# Nanobody substitutions against a YCII-related domain protein

The binder covers a surface formed by two helices, their neighbouring loops and a short stretch of strand, where acidic side chains border a hydrophobic patch. The target is a YCII-related domain-containing protein from Actinomycetes, possibly a single domain of it, and the binder is a 113-residue nanobody.

Target sequence: MSHFAVELVYGPDRARLEEVRPAHREYAKRLAEEGVLLAGGPWADDSGAMLVYSATDVDELRGVLDADPYTPAGVIEKVTIREWTPRTGQWL

Starting nanobody: DVQLVESGGGLVQPGGSLRLSCAASESISNIRFLAWYRQGPGEQRELVAVIMSKGFANYADSVKGRFTISRDNAKNMVYLLMSNLRPEDTAVYYCNRLGQKPWGQGTQVTVSS

Structure prediction before any mutation:
């Protein structure tokens, strides 16, 4: 298993974002229950989000991101993925 | 590696139903994501449905309420029950571990009046 830090930048359609957000949060909840989403949440200004995933590789992670309700809704302007080694932290 | 073999496609009239099957070469009990994708003529492959190991399923908006994904870990099978089929559901359907290579040959579904 590998770990990935993902940053989302939301696009300008705030109404659509808020419309889809409940479905996205349900998806995120189920990913957390599966051990796939380790932590996640929006920035304080709600311009985007930071999420930490556990996946076998980046291809599985891209599939997970593609299945996120936000993605087909077109509300994500930019996705940044970086493989990450969790080393120290109370959440680890 | 797990091989996934699709079957059960065919020709069906609009409004009809069809169940696709996906046989896995190894146990799927530890596979977190199993999915159906489809690719219509001249189109890119698109995710249709995904099922997680604990049974949660998510669907493309275009098929919500009409398609049901399921998994039978004891039989190493994944299913897609398609109801109320429309001509736009015509595609080759693939069973896959959430976009991971290799892809199978797929099974053709044709919805034609």

Numbering runs sequentially along each chain and follows no antibody scheme. All structures and effects on binding described here come from computational prediction, not from experiment. Each mutant is built on, and compared with, the best design so far, called the reference.

## 1. R32E and S53D

In CDR1, binder Arg32 touches target Met1 and Val36, hydrogen-bonds to the Ser54 backbone and forms a salt bridge with Glu60. In CDR2, Ser53 hydrogen-bonds to target Glu34. The sequence containing R32E and S53D is predicted to bind far more loosely. No reliable pose emerges, plausibly because both new carboxylates would face target glutamates.

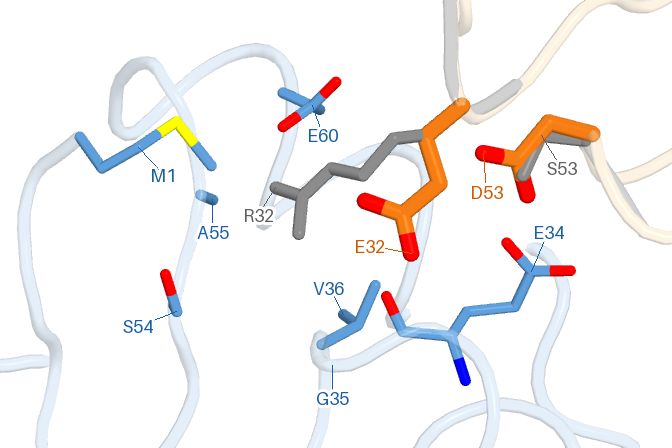
R32E and S53D on the earlier pose, with old side chains gray, new ones orange and target residues, including Glu34 and Glu60, blue. The close-ups each come from a single predicted structure, whose polar contacts are dashed; the text follows the consensus of the predictions, so the two can differ.

## 2. R32Q and N58W

Binder Arg32 pairs with target Glu60, while Asn58 in CDR2 hydrogen-bonds to the backbone of target Ala67. The R32Q/N58W mutant shows much poorer predicted binding and cannot be placed with confidence. The lost charge, the bulky indole or both could be responsible.

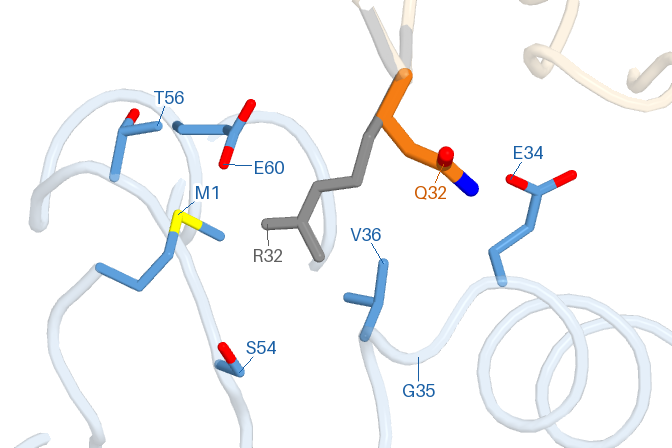
R32Q on the earlier pose, near target Met1, Val36 and Glu60.

## 3. S53R and Q100R

Binder Ser53 hydrogen-bonds to target Glu34, and Gln100 in CDR3 rests against target Glu60. S53R and Q100R, applied together, yield a tighter binder in the model. Arg53 forms a salt bridge with target Glu34 and also bonds to it through its own backbone, while Arg100 pairs with target Asp57. Added positive charge probably suits these acidic edges, though neither substitution is tested alone. This mutant becomes the reference.

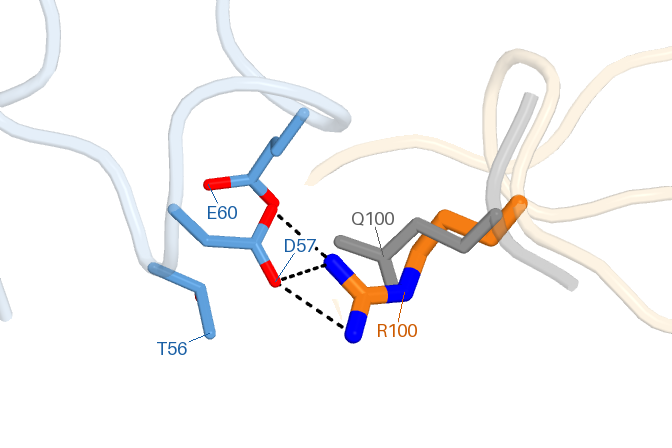
Q100R with target Thr56, Asp57 and Glu60.

## 4. F56Y and L98Q

The binder is altered by F56Y and L98Q, where Phe56 in CDR2 lies against target Glu26 and Arg30, and Leu98 in CDR3 covers target Gly63 and Val64. Its predicted grip is greatly loosened, with no dependable pose. A polar amide may be costly on that nonpolar stretch of helix, although the tyrosine hydroxyl could contribute.

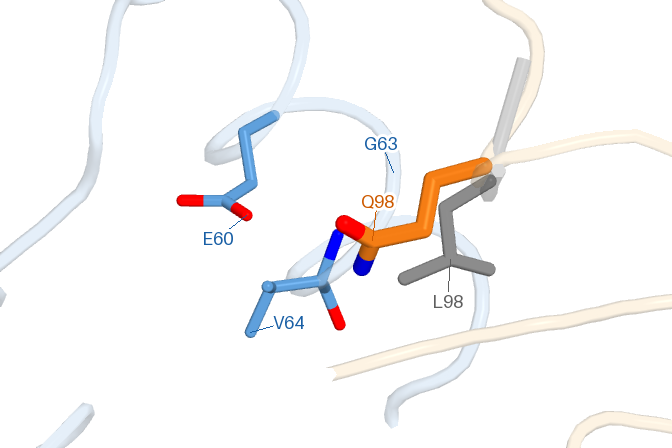
L98Q with target Glu60, Gly63 and Val64.

## 5. R32N and K54N

Binder Arg32 bridges to target Glu60, and Lys54 in CDR2 hydrogen-bonds to the target's Glu33 backbone and contacts Glu34. The R32N/K54N mutant shows sharply reduced binding in the prediction. Its placement is uncertain, but short, neutral asparagines probably replace neither the reach nor the charge of these basic residues.

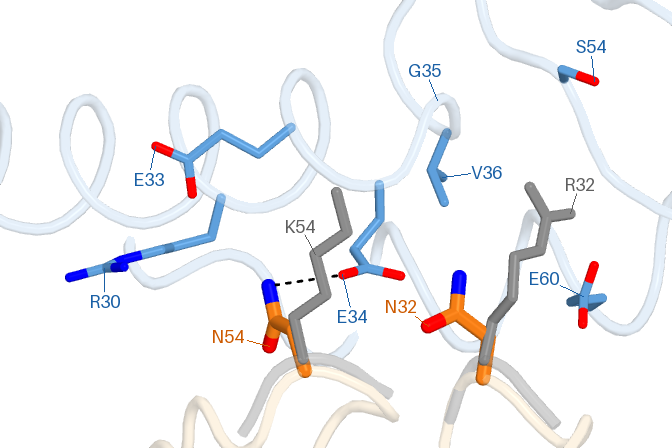
R32N and K54N with target Glu33, Glu34 and Glu60.

## 6. K54V and L98S

Binder Lys54 meets target Glu33 and Glu34, while Leu98 sits on target Gly63 and Val64. Calculations indicate that K54V with L98S strongly disfavors complex formation. No trustworthy pose results. Losing a charge beside one helix and nonpolar bulk against the other may undermine both sides of the interface.

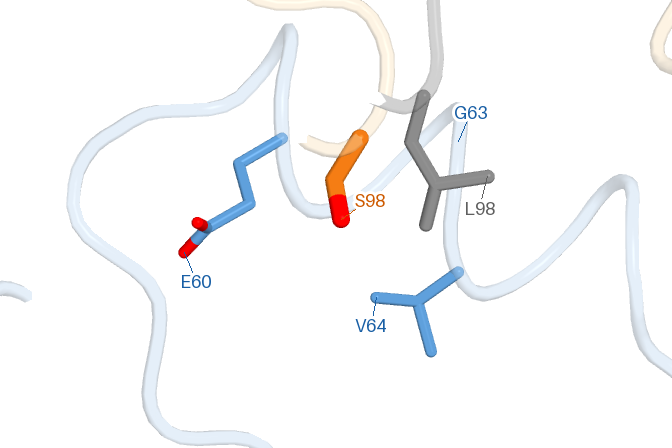
L98S with target Glu60, Gly63 and Val64.

## 7. R32F and R53M

Binder Arg32 and Arg53 form salt bridges with target Glu60 and Glu34, respectively. The sequence containing R32F and R53M is expected to bind far more loosely, and its position on the target is unresolved. Both replacements are sizeable but uncharged, which suggests that bulk alone is insufficient at one or both sites.

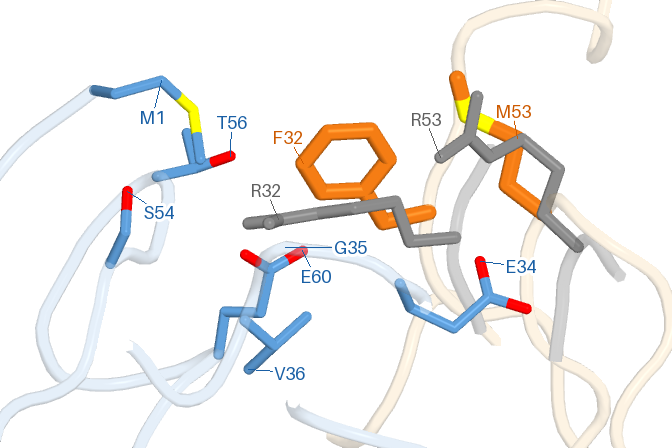
R32F and R53M with target Glu34, Val36 and Glu60.

## 8. F33K and L98T

Phe33 in CDR1 contacts target Leu31, Val36, Glu60 and Val64, sharing the last with binder Leu98. The F33K/L98T mutant shows much poorer computed binding, without a credible pose. A likely cause is that a charged amine and a small polar side chain cover the hydrophobic patch badly.

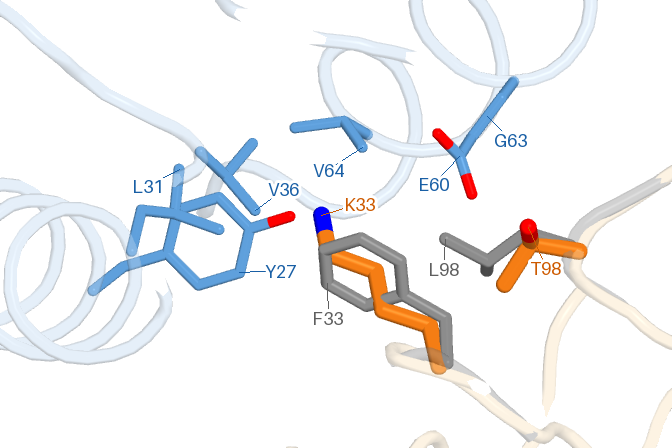
F33K and L98T on the earlier pose, near target Leu31, Val36 and Val64.

## 9. L98H and R100T

Binder Leu98 touches target Gly63 and Val64, and Arg100 pairs with target Asp57. L98H and R100T together yield a far looser predicted binder. The new contacts cannot be assigned, but histidine may be too polar for the patch, and threonine cannot make a salt bridge.

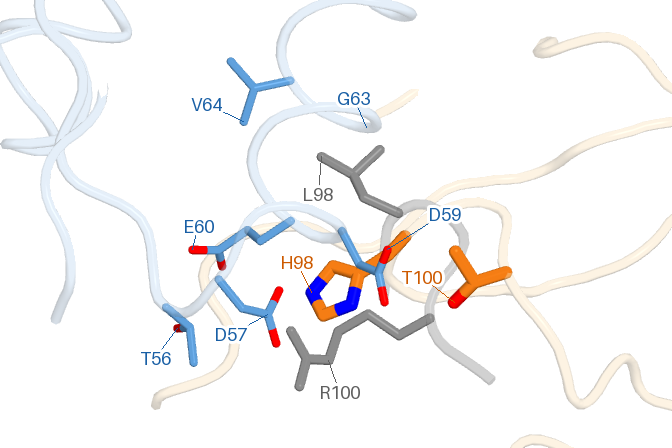
L98H and R100T with target Asp57, Gly63 and Val64.

## 10. N58L and R100Q

The binder is altered by N58L and R100Q, at residues that bond to the target's Ala67 backbone and Asp57 side chain, respectively. Its modelled grip stays about as it was. Leu58 leans on target Tyr27, while Gln100 touches and hydrogen-bonds to target Glu60. These new contacts may offset the lost ones. The reference is unchanged.

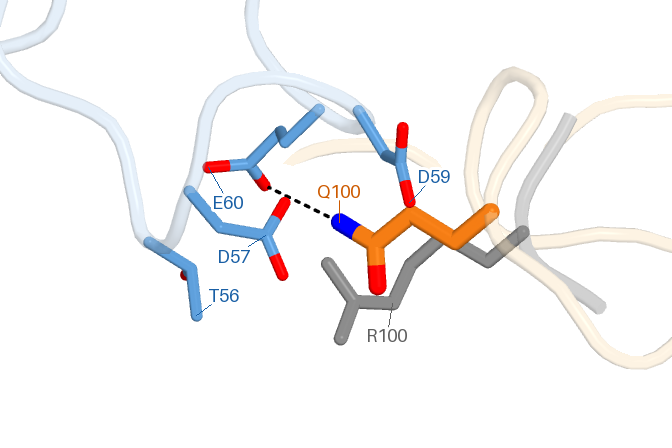
R100Q with target Asp57 and Glu60.

## 11. F56H and R100K

Binder Phe56 lies along target Glu26 and Arg30, and Arg100 reaches target Asp57. The F56H/R100K mutant shows reduced predicted binding. His56 touches target Arg30 and Glu34 and hydrogen-bonds to Glu33, while Lys100 rests on target Glu60 without the Asp57 bridge. Binder Arg53 also loses its bonds to target Glu34, so weaker charge pairing at both edges may explain the decline.

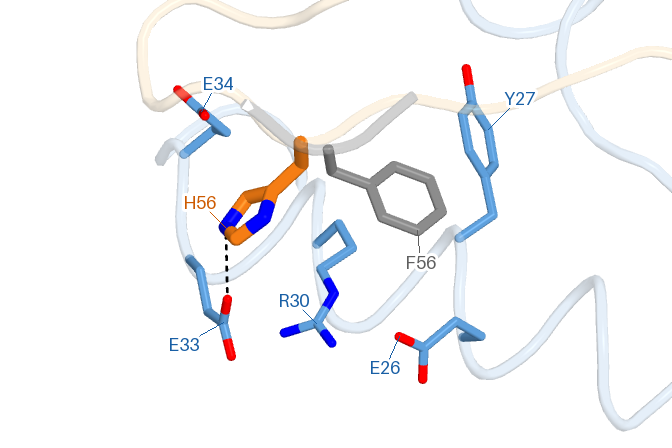
F56H with target Glu26, Arg30, Glu33 and Glu34.

## 12. F33L and L98I

Binder Phe33 spans target Leu31, Val36, Glu60 and Val64, and Leu98 covers target Gly63 and Val64. Calculations indicate that F33L with L98I strongly favors complex formation. Leu33 keeps only target Leu31, whereas Ile98 adds target Glu60 to the old contacts. Binder Arg32 and Arg53 gain hydrogen bonds to the backbones of target Gly35 and Glu34, respectively, and Arg100 meets target Thr56. The reshaped, still nonpolar pair may let the surrounding loops settle closer. Both substitutions enter the reference.

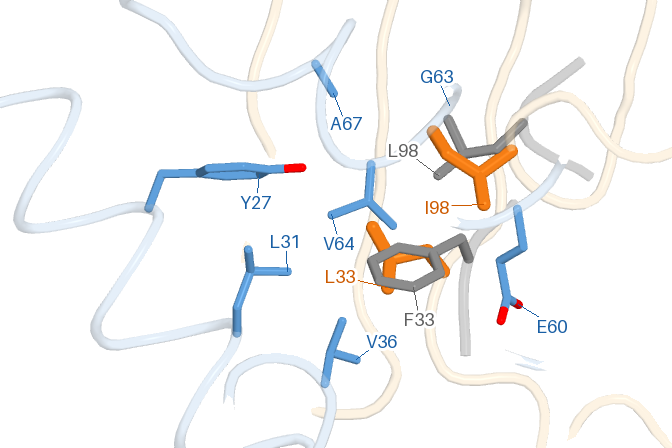
F33L and L98I with target Leu31, Glu60, Gly63 and Val64.

## 13. A57T and N58L

In CDR2, Ala57 has no persistent target contact, and Asn58 now only grazes target Tyr27, Ala67 and Pro69. The sequence containing A57T and N58L is predicted to bind more tightly. Leu58 nestles against target Tyr27 and Ala67, although binder Arg53 loses its bond to the target's Glu34 backbone. Better nonpolar packing is a plausible cause, but Thr57, which also lacks a steady contact, could act indirectly. Both are carried forward.

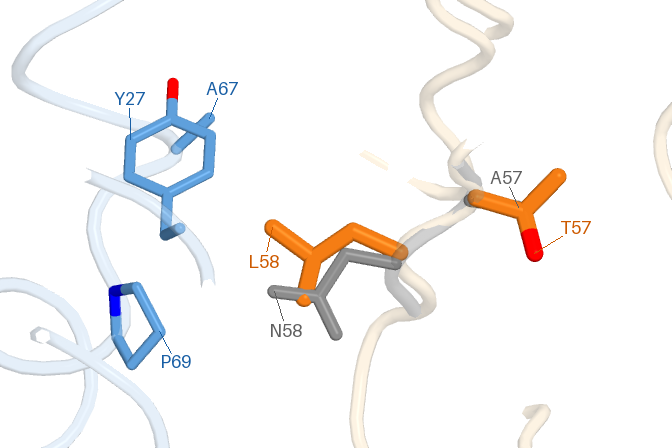
A57T and N58L with target Tyr27, Ala67 and Pro69.

## 14. R32Y and R53H

Binder Arg32 now bonds to the target's Gly35 and Ser54 backbones as well as Glu60, and Arg53 pairs with target Glu34. The R32Y/R53H mutant shows far poorer modelled binding and has no reliable placement. Aromatic rings presumably cannot reproduce this network of charge pairs and hydrogen bonds.

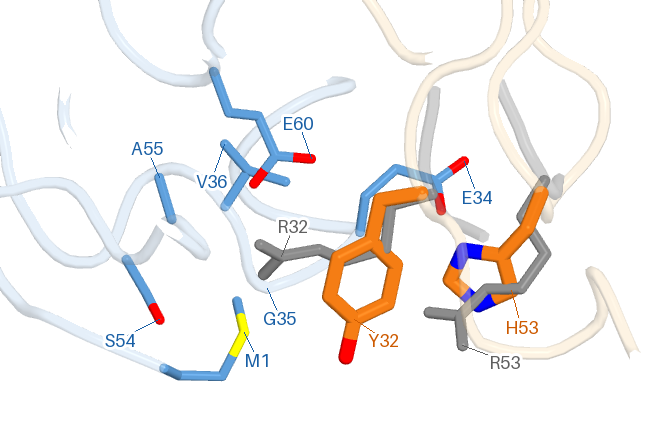
R32Y and R53H with target Glu34, Gly35, Ser54 and Glu60.

## 15. M52P and L58F

Met52 in CDR2 fits among target Tyr27, Arg30, Leu31 and Glu34, and binder Leu58 touches target Tyr27 and Ala67. M52P and L58F yield a much looser binder in the calculation, with no convincing pose. Proline may distort the backbone and leave a gap, while phenylalanine may crowd its site.

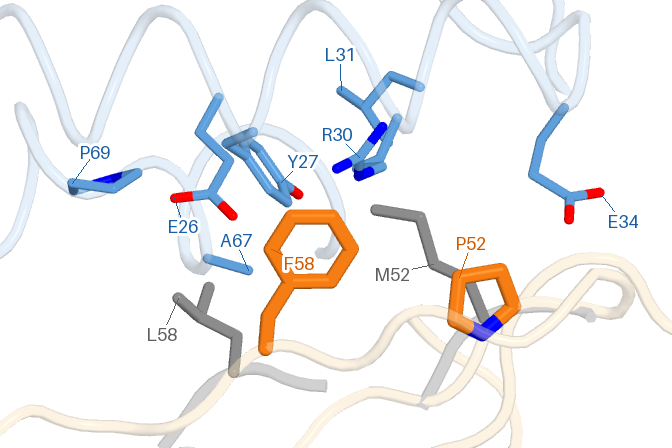
M52P and L58F with target Tyr27, Arg30, Leu31 and Ala67.

## 16. R53S and L58H

The binder is altered by R53S and L58H, where Arg53 pairs with target Glu34 and Leu58 contacts target Tyr27 and Ala67. Its predicted grip is loosened. Ser53 hydrogen-bonds to target Glu34 and His58 to the target's Ala67 backbone, while binder Lys54 loses its bond to target Glu33. The new hydrogen bonds seem a poor exchange for a salt bridge and nonpolar packing.

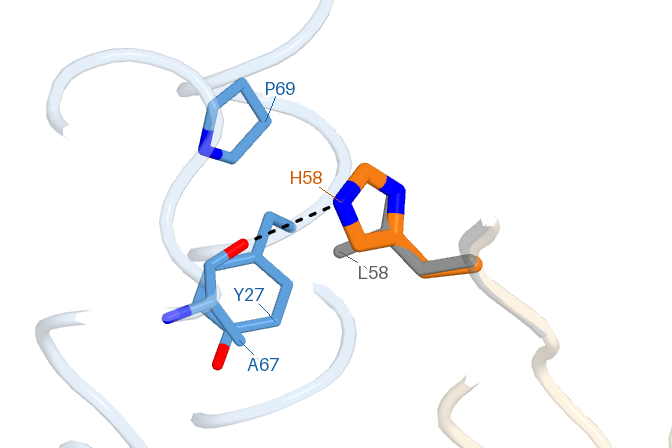
L58H with target Tyr27, Ala67 and Pro69.

## 17. M52L and G99Y

Binder Met52 contacts target Tyr27, Arg30, Leu31 and Glu34, while Gly99 in CDR3 just brushes target Asp59. The M52L/G99Y mutant shows greatly reduced computed binding. Leu52 misses target Tyr27 and Leu31, and Tyr99 lies on target Gly63. Binder Leu33 shifts from target Leu31 to Val64, which binder Ile98 no longer touches. Leucine's shorter reach or tyrosine's bulk may unsettle the central packing, despite new contacts at its margin.

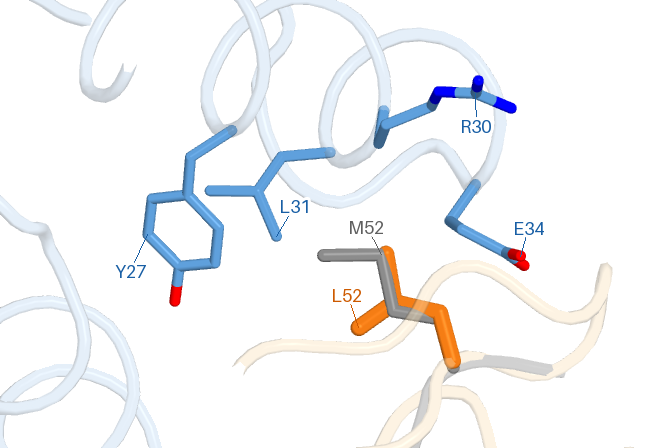
M52L with target Tyr27, Arg30, Leu31 and Glu34.

## 18. I98R and G99R

Binder Ile98 covers target Glu60, Gly63 and Val64, while Gly99 scarcely reaches target Asp59. Calculations indicate that I98R with G99R strongly disfavors complex formation. Binder Arg97, Arg98 and Arg99 nevertheless gain salt bridges to target Glu60, Asp57 and Asp66, respectively. However, Arg99 approaches the like charge of target Arg62, and binder positions 33, 58 and 98 lose target Leu31, Ala67 and Val64, respectively. Extra charge pairs apparently cannot make up for these changes.

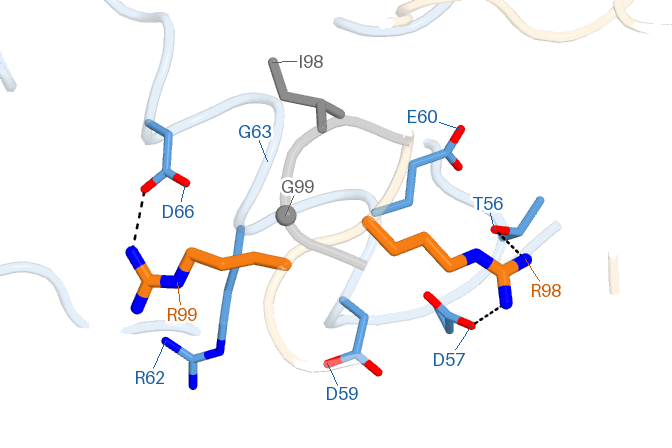
I98R and G99R near target Asp57, Arg62 and Asp66, with the old binder laid onto the new pose.

## 19. F56Y and I98L

Binder Phe56 touches target Glu26 and Arg30, and Ile98 meets target Glu60, Gly63 and Val64. The sequence containing F56Y and I98L is predicted to bind more loosely. Tyr56 keeps the old ring's contacts, but Leu98 loses target Glu60, and binder Arg32 and Leu33 slip off target Glu34 and Leu31, respectively. This suggests that isoleucine's branching fits better, though a cost from the tyrosine is not excluded.

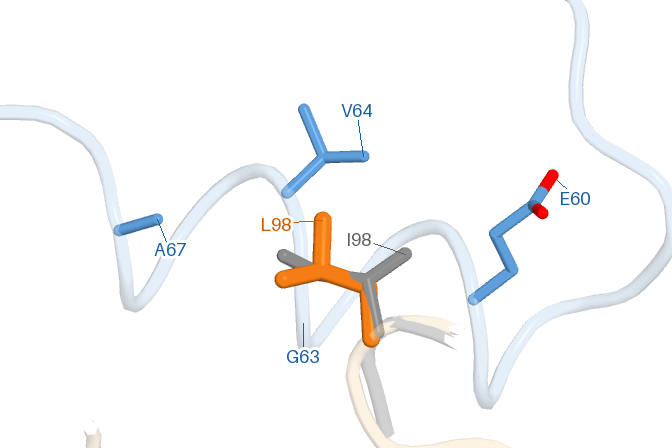
I98L with target Glu60, Gly63 and Val64.

## The final design and what the target wants

Mutant 13 is the best design overall, with far better predicted binding than the start and a confidently modelled interface. It carries F33L, S53R, A57T, N58L, L98I and Q100R.

Final nanobody: DVQLVESGGGLVQPGGSLRLSCAASESISNIRLLAWYRQGPGEQRELVAVIMRKGFTLYADSVKGRFTISRDNAKNMVYLLMSNLRPEDTAVYYCNRIGRKPWGQGTQVTVSS

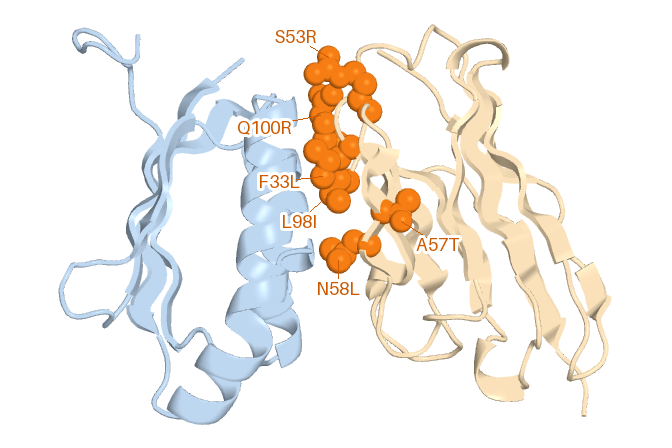
The final complex, with the target pale blue, the binder pale orange and side chains that differ from the start as orange spheres.

The predictions favor a closely fitted nonpolar center edged with positive charge, although paired substitutions make each single preference an inference. In the center, they favor binder Leu33 against target Leu31, Ile98 against target Gly63 and Val64, and a long, flexible Met52 reaching target Tyr27 and Leu31. Alongside, they favor binder Leu58 on target Tyr27 and Ala67, and Phe56 on target Glu26 and Arg30.

At the edges, long basic side chains are preferred: binder Arg32, Arg53 and Arg100 for target Glu60, Glu34 and Asp57, respectively, with binder Lys54 bonding to the target's Glu33 backbone. Every mutant that replaces Arg32 fares far worse in the model, whereas Gln100 is tolerated when it arrives with Leu58.

The predictions argue against acidic residues facing the target's glutamates, polar or charged residues at binder positions 33 and 98, and, more tentatively, rings at 58 or bulk at 99. They favor added salt bridges only where the hydrophobic packing is preserved.